# Editing a minibinder against a bacterial GRAM domain-containing protein

Target, a bacterial GRAM domain-containing protein: MKHEMLPDEKVIDTWTILYETPKGGKYNGKLTVTSKRLLYDAKFDVSSKGLIEEALFIKWGSEDFVVIPKDRIKEVEVAKSFFSKKVVLTLDNGSKHTFNYGMLNIDPVANAIMKK

Starting binder: NDDDLKSFSAEELKKLIRAAKKIRKYLLKKIEYLKRLNDADDDDDEDTKKEIDKIIAIHLIFSSIIEDLVKEYKRRQ

Predicted starting complex, target first:
């Protein structure tokens, strides 16, 4: 799904990445980071319910679209563990939004989020 | 979720974690291999980039599964 750019807004980069919502949802989808916003196109739900049986039949389609303006982000934390590489965003309302790149290098994602 | 994972024994959880990690490791090696081919070719091949994205998506599915399995295994310790 294409999203309309704001005035003077430029795309920085796009990644296939997991999104973990403040309410505990998990999605696989596309994160586009721009000069002003994070735009996430949630392609499919990857919660553990029935996950093994559905992993072989990936359903591509937009389930939800999330917009996070960069000026709402109060804190950016990079969390690297043996099992995952994540960036955790704390917004001005206290909600936490996590982008999980699995075992891949999260640093370019975090850098793009912090870039103006 | 919690209910689905609680039906597995601790030994079953360990076996599932090991199997999922082996699959994810293979996927990571394939991603790296395809990226090296794309870089070396100087031809920014769009089909190769799409293949890399598909494998990244699959690796993310296994990463989510592994996290859930490990959380449940650790909760029981």
């Amino acid at each position: 799904m294409k999203h309309e750019m704001l005035p003077d807004e430029k795309v920085i980069d796009t990644w296939t990445i997991l999104y973990e919502t403040p309410k505990g949802g998990k999605y696989n989808g596309k994160l586009t980071v721009t000069s002003k916003r994070l735009l996430y196109d949630a392609k499919f739900d990857v919660s553990s319910k029935g996950l093994i049986e559905e992993a072989l039949f990936i359903k591509w389609g937009s389930e939800d679209f999330v917009v996070i303006p960069k000026d709402r982000i109060k804190e950016v934390e990079v969390a690297k563990s043996f099992f995952s590489k994540k960036v955790v965003l704390t917004l001005d309302n206290g909600s936490k939004h996590t982008f999980n790149y699995g075992m891949l290098n999260i640093d370019p994602v975090a850098n793009a989020i912090m870039k103006k | 979720n919690d209910d689905d994972l609680k039906s597995f024994s601790a030994e079953e959880l360990k076996k599932l974690i090991r199997a999922a990690k082996k699959i994810r490791k293979y996927l990571l090696k394939k991603i790296e291999y395809l990226k090296r081919l794309n870089d070396a070719d100087d031809d920014d091949d769009e089909d190769t980039k799409k293949e890399i994205d598909k494998i990244i998506a699959i690796h993310l599915i296994f990463s989510s599964i592994i996290e859930d399995l490990v959380k449940e295994y650790k909760r029981r310790q």

All structures and binding effects here are predictions from modelled interfaces, not measurements.

## I56Y, L60Q, I61L

Q: How does the binder fare with I to Y at position 56, L to Q at 60 and I to L at 61?

A: It is predicted to bind far worse, so the start remains the running best. These second-helix residues originally make hydrophobic contacts, with L60 against target T16, I17, L18, N28 and Y101. Polar glutamine may suit that patch poorly, but the mutant cannot be placed reliably.

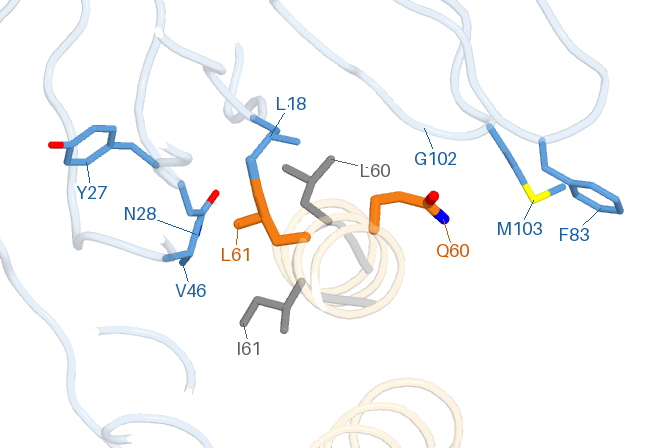
I61L and L60Q near target L18 and N28, with old side chains gray, new ones orange and target residues blue. Throughout, dashed lines are the polar contacts of just the one model drawn; some don't hold up in repeat predictions, and the text doesn't count them.

## L60K, S64R, E67D

Q: What about L to K at position 60, S to R at 64 and E to D at 67?

A: Predicted binding is far weaker, with no dependable pose. Lysine would bury a charge, and arginine could repel target K26, the hydrogen-bond partner of binder S64.

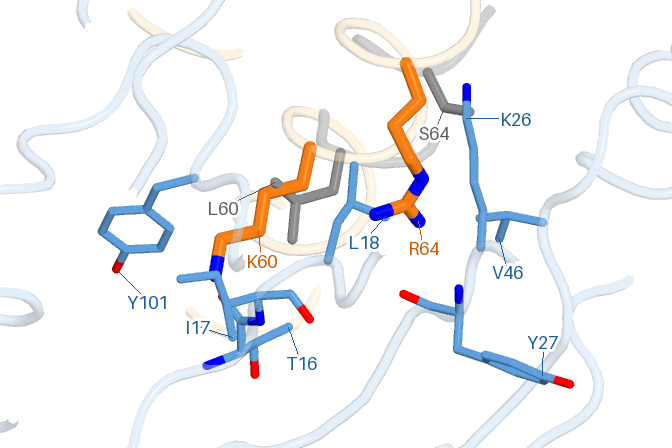
L60K and S64R overlaid on the earlier pose, near target L18 and K26.

## A57T, I61Q, V70I

Q: What follows from A to T at position 57, I to Q at 61 and V to I at 70?

A: The mutant is predicted to bind worse. I61 rests against target F44, L51 and A55, whereas Q61 only grazes the surface. That loss may outweigh I70's closer contact with target F83.

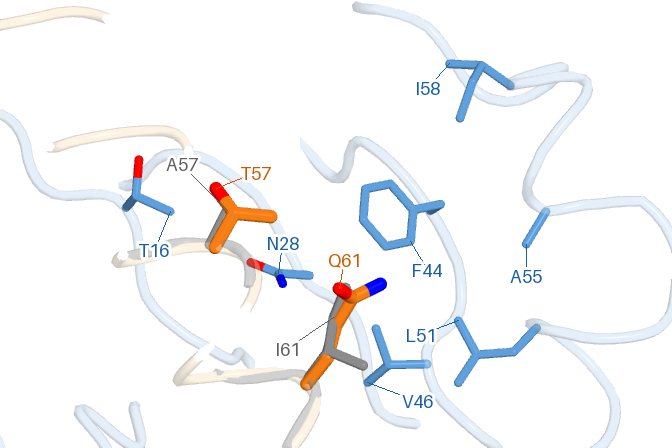
I61Q and A57T near target N28 and F44.

## N1S, I61Y, D68E

Q: How do N to S at position 1, I to Y at 61 and D to E at 68 fare?

A: They come out behind in the prediction. E68 preserves the salt bridge to target K26, but bulky Y61 shifts its contacts and A57 loses target W60, suggesting a disturbed fit.

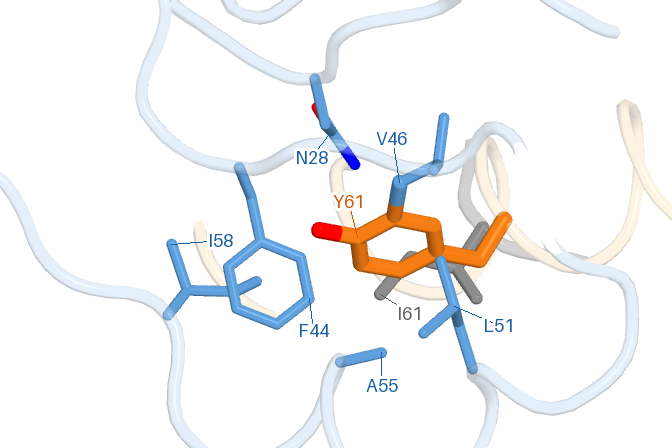
I61Y near target F44, V46 and I58.

## D4E, H59V, I66V

Q: What about D to E at position 4, H to V at 59 and I to V at 66?

A: Binding is predicted to be far worse, and placement is uncertain. H59 lies against target G102 and L104 and hydrogen-bonds to the target M103 backbone. Valine's side chain cannot make that bond, a plausible cause.

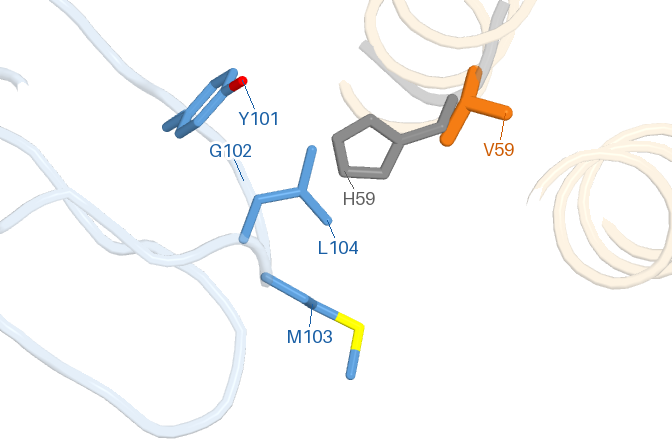
H59V near target G102, M103 and L104.

## L60I, S63I, D68P

Q: What happens with L to I at position 60, S to I at 63 and D to P at 68?

A: The set is predicted to be very harmful, leaving no trustworthy pose. Proline removes the charge that pairs with target K26 and may distort the second helix.

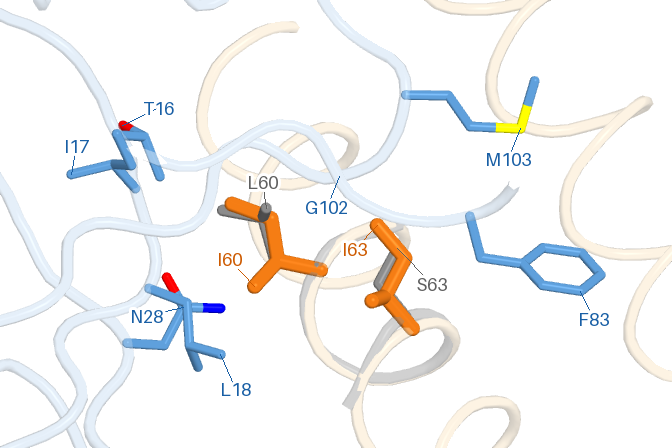
L60I and S63I near target L18 and G102.

## D4E, K21I, L60D

Q: And D to E at position 4, K to I at 21 and L to D at 60?

A: This mutant falls far behind in the prediction. Its position is unresolved, but burying aspartate in leucine's place would probably be costly.

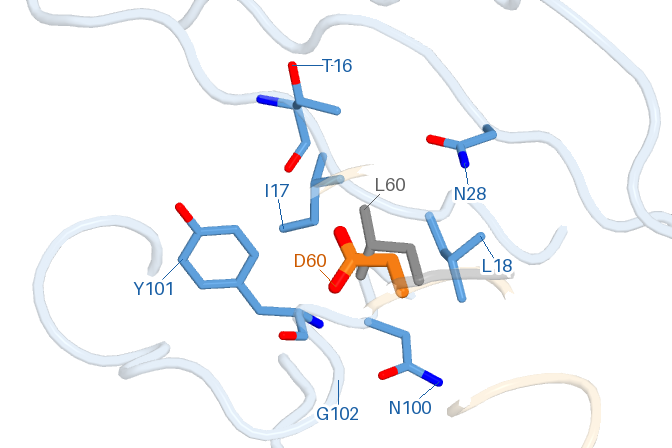
L60D overlaid on the earlier pose, near target L18 and Y101.

## R24S, L60I, I66L

Q: What do R to S at position 24, L to I at 60 and I to L at 66 do?

A: They weaken predicted binding. I60 loses target T16, and short S24, in the first helix, hardly reaches target M103. New contacts, including L66 against target F83, apparently fail to compensate.

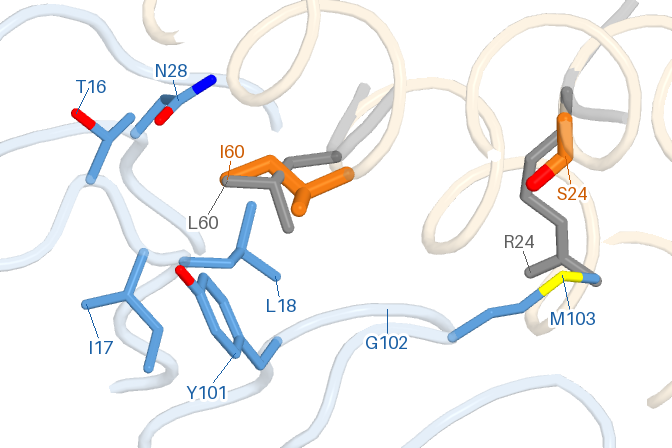
L60I and R24S near target T16 and M103.

## D53L, I65V, E67Q

Q: What about D to L at position 53, I to V at 65 and E to Q at 67?

A: The mutant is predicted to bind more weakly. The likely cost is two lost salt bridges, from D53 to target K30 and E67 to target K86. Q67 still hydrogen-bonds to target N100 but loses target S84.

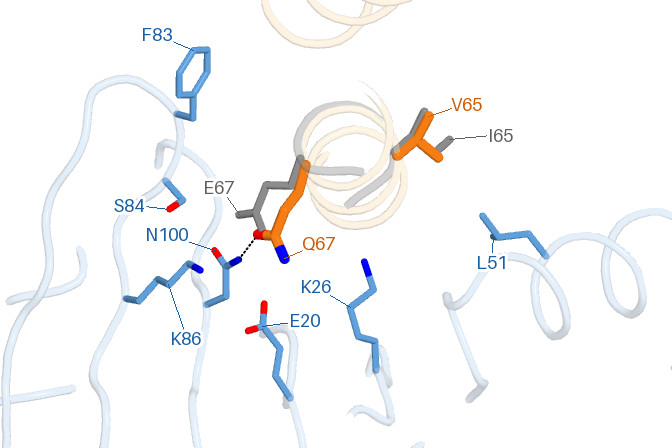
E67Q and I65V near target K86, N100 and L51.

## D4Q, H59Y, L60F

Q: How do D to Q at position 4, H to Y at 59 and L to F at 60 fare?

A: Far worse in predicted binding, with no reliable placement. Two larger rings may crowd the target surface that binder H59 and L60 fit.

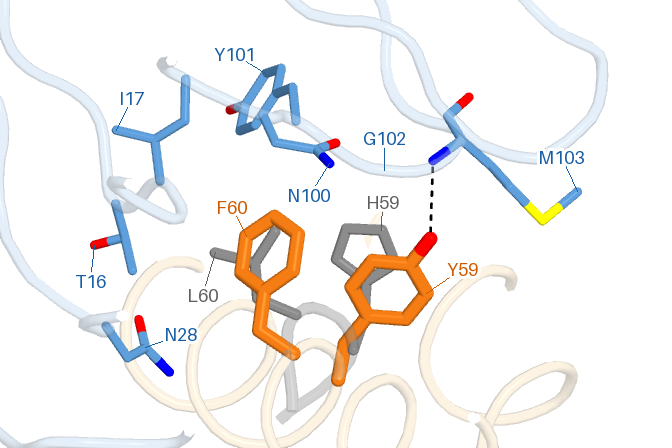
L60F and H59Y near target Y101 and M103.

## N1T, L28G, D53W

Q: What follows from N to T at position 1, L to G at 28 and D to W at 53?

A: Predicted binding is much weaker. Glycine gives up L28's packing against target M103 and L104 and may loosen the first helix. W53 hydrogen-bonds to target T16 but forfeits the salt bridge.

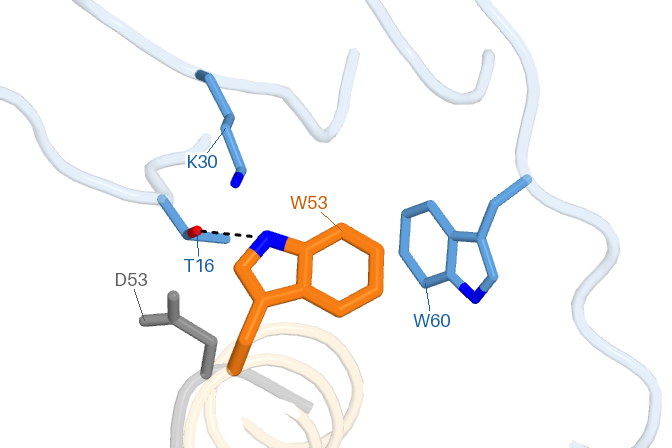
D53W near target T16 and K30.

## L28I, S64M, I65L

Q: And L to I at position 28, S to M at 64 and I to L at 65?

A: Together they are predicted to be harmful. I28 loses target L104, and M64 touches target K26 without serine's hydrogen bond. Either loss could matter.

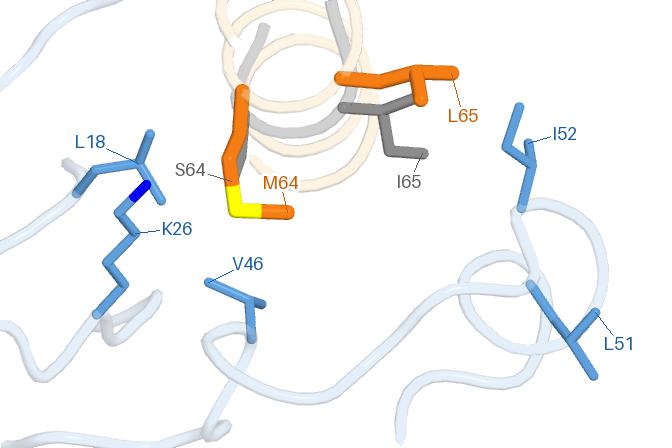
S64M and I65L near target K26 and L51.

## I58F, I61V, I65V

Q: What happens with I to F at position 58 and I to V at both 61 and 65?

A: The edits are predicted to be roughly harmless, and the start remains the running best. V61 keeps target F44 while losing target L51 and A55, so a smaller hydrophobic residue seems tolerable.

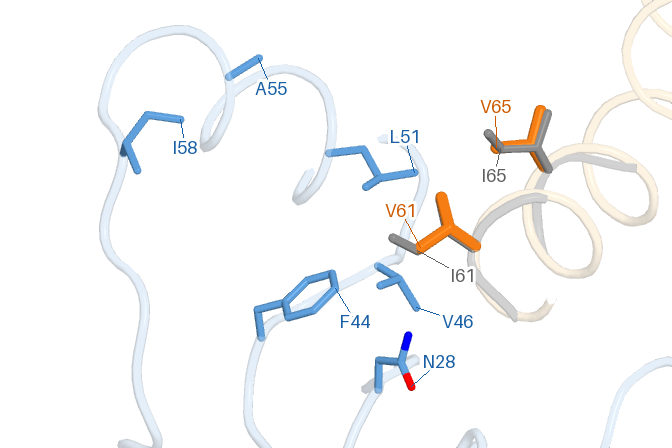
I61V and I65V near target F44 and L51.

## L28Y, I56K, L60N

Q: What about L to Y at position 28, I to K at 56 and L to N at 60?

A: The mutant is predicted to bind far worse and has no convincing pose. I56 normally covers target T16 and L104, so a charge there, alongside polar N60, probably undermines hydrophobic packing.

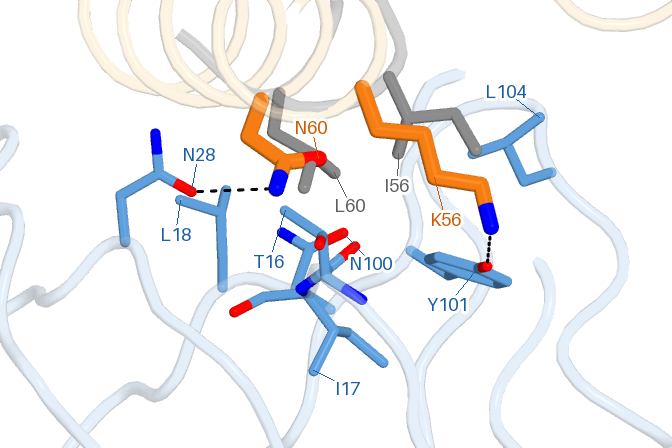
L60N and I56K near target T16 and L104.

## H59F, S63T, S64I

Q: How do H to F at position 59, S to T at 63 and S to I at 64 fare?

A: They come out far behind in the prediction, with placement uncertain. Losing side-chain hydrogen bonds to target M103 and K26 may be responsible.

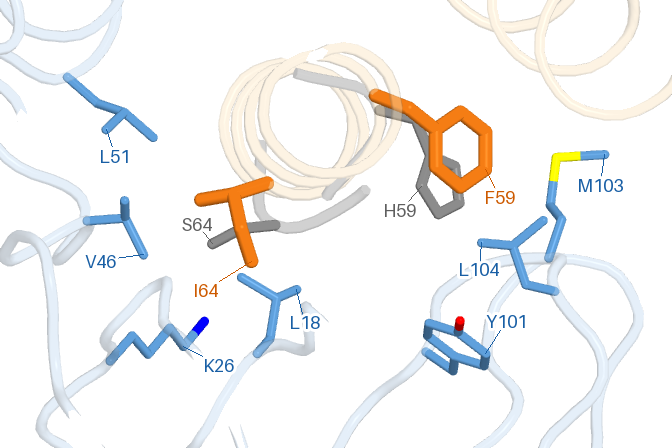
H59F and S64I near target M103 and K26.

## D42G, A57V, S63T

Q: What do D to G at position 42, A to V at 57 and S to T at 63 do?

A: They are predicted to be helpful, making this mutant the running best. V57 trades target W60 for F44 and keeps its backbone hydrogen bond to target N28. T63 settles against target L18 and G102. Slightly larger side chains may fill gaps, though loop residue G42, without steady contacts, could also contribute.

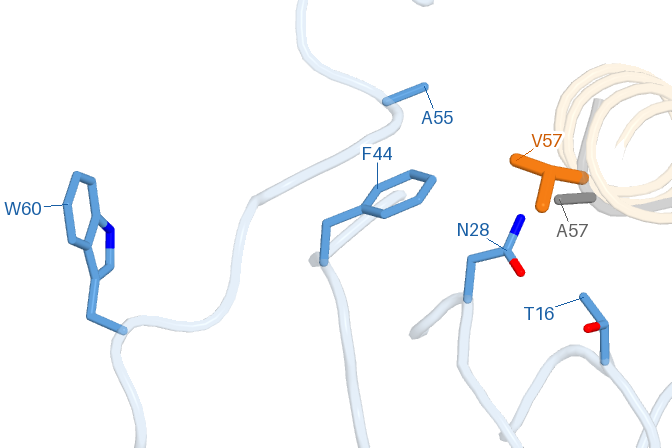
A57V near target N28, F44 and W60.

## D2P, R24Q, K35R

Q: And D to P at position 2, R to Q at 24 and K to R at 35?

A: This mutant is predicted to bind more tightly and becomes the running best. P2 meets target K49, Q24 adds packing against target F83 while keeping the hydrogen bond to its backbone, and R35 hydrogen-bonds to target Y101. Any of these additions might explain the gain.

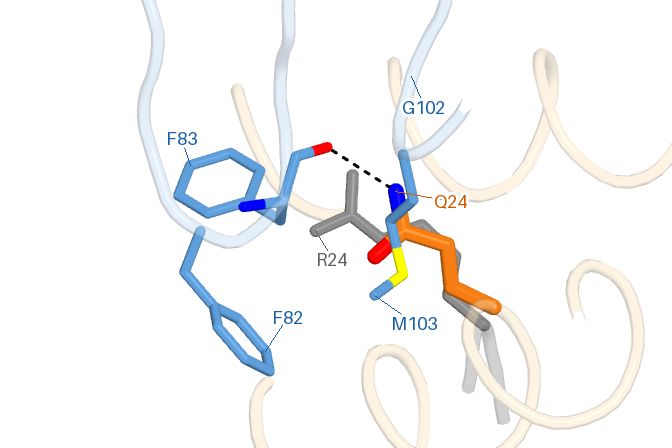
R24Q near target F83 and M103.

## K21M, L28Y, I61N

Q: What about K to M at position 21, L to Y at 28 and I to N at 61?

A: They come out ahead in the prediction and are carried forward. Hydrophobic M21 reaches target F82 as well as F83, and Y28 still covers target M103 and L104. N61 hydrogen-bonds to target N28 and the target A55 backbone, perhaps repaying lost packing in a way the longer glutamine does not.

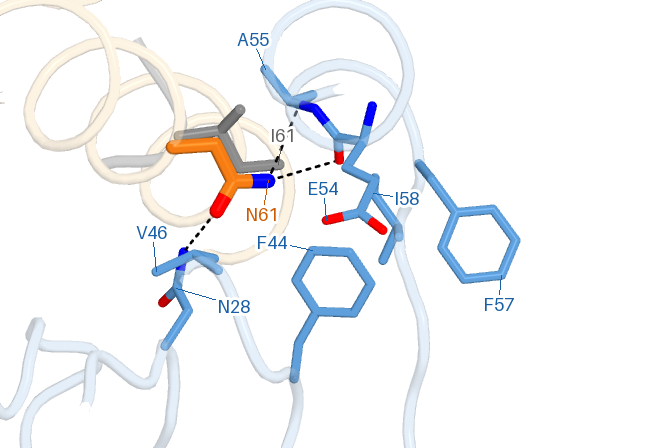
I61N near target N28 and A55.

## N1D, N61E, E67R

Q: What happens with N to D at position 1, N to E at 61 and E to R at 67?

A: Predicted binding is far worse, so the running best stands. R67 pairs with target E20 but sits near positive target K26 and abandons target S84, K86 and N100. E61 loses the bond to target A55. Both changes probably hurt.

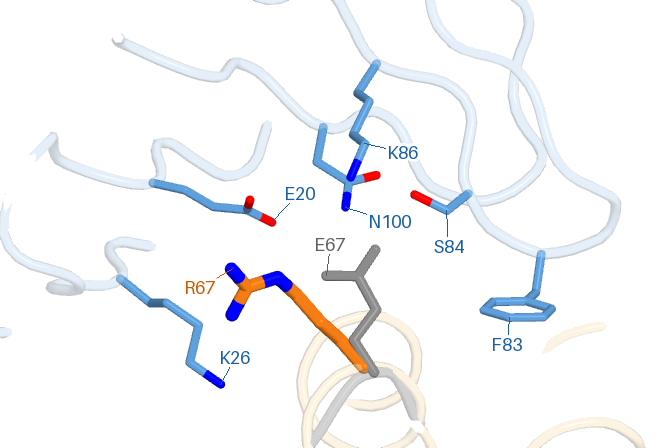
E67R near target E20, K26 and K86.

## What the target wants

The overall best is the mutant that adds M21, Y28 and N61 to the earlier G42, V57, T63, P2, Q24 and R35. It is predicted to bind far better than the start, with a confidently modelled interface.

Final binder: NPDDLKSFSAEELKKLIRAAMKIQKYLYKKIEYLRRLNDADGDDDEDTKKEIDKIIVIHLNFTSIIEDLVKEYKRRQ

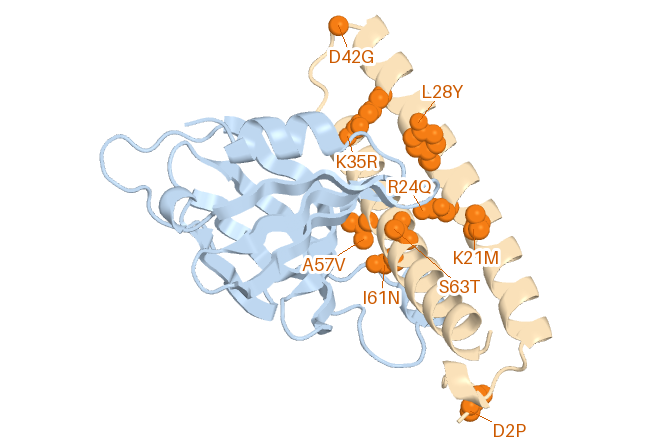
The final complex, target pale blue and binder pale orange, with changed side chains as orange spheres.

In the binder's second helix, the predictions favor hydrophobic I56 and L60, with modestly sized V57 and T63 nearby. Around them they favor hydrogen bonds from H59, N61 and S64, and acids at 53, 67 and 68 facing target K30, K86 and K26. In the first helix, they favor M21, Q24 and Y28 covering target F82, F83, M103 and L104, with R35 reaching target Y101.

They disfavor replacing L60 or H59, losing serine at 64, removing the acids, and putting glycine or proline at helical contacts. Because every mutant combines edits, each single-position preference remains an inference.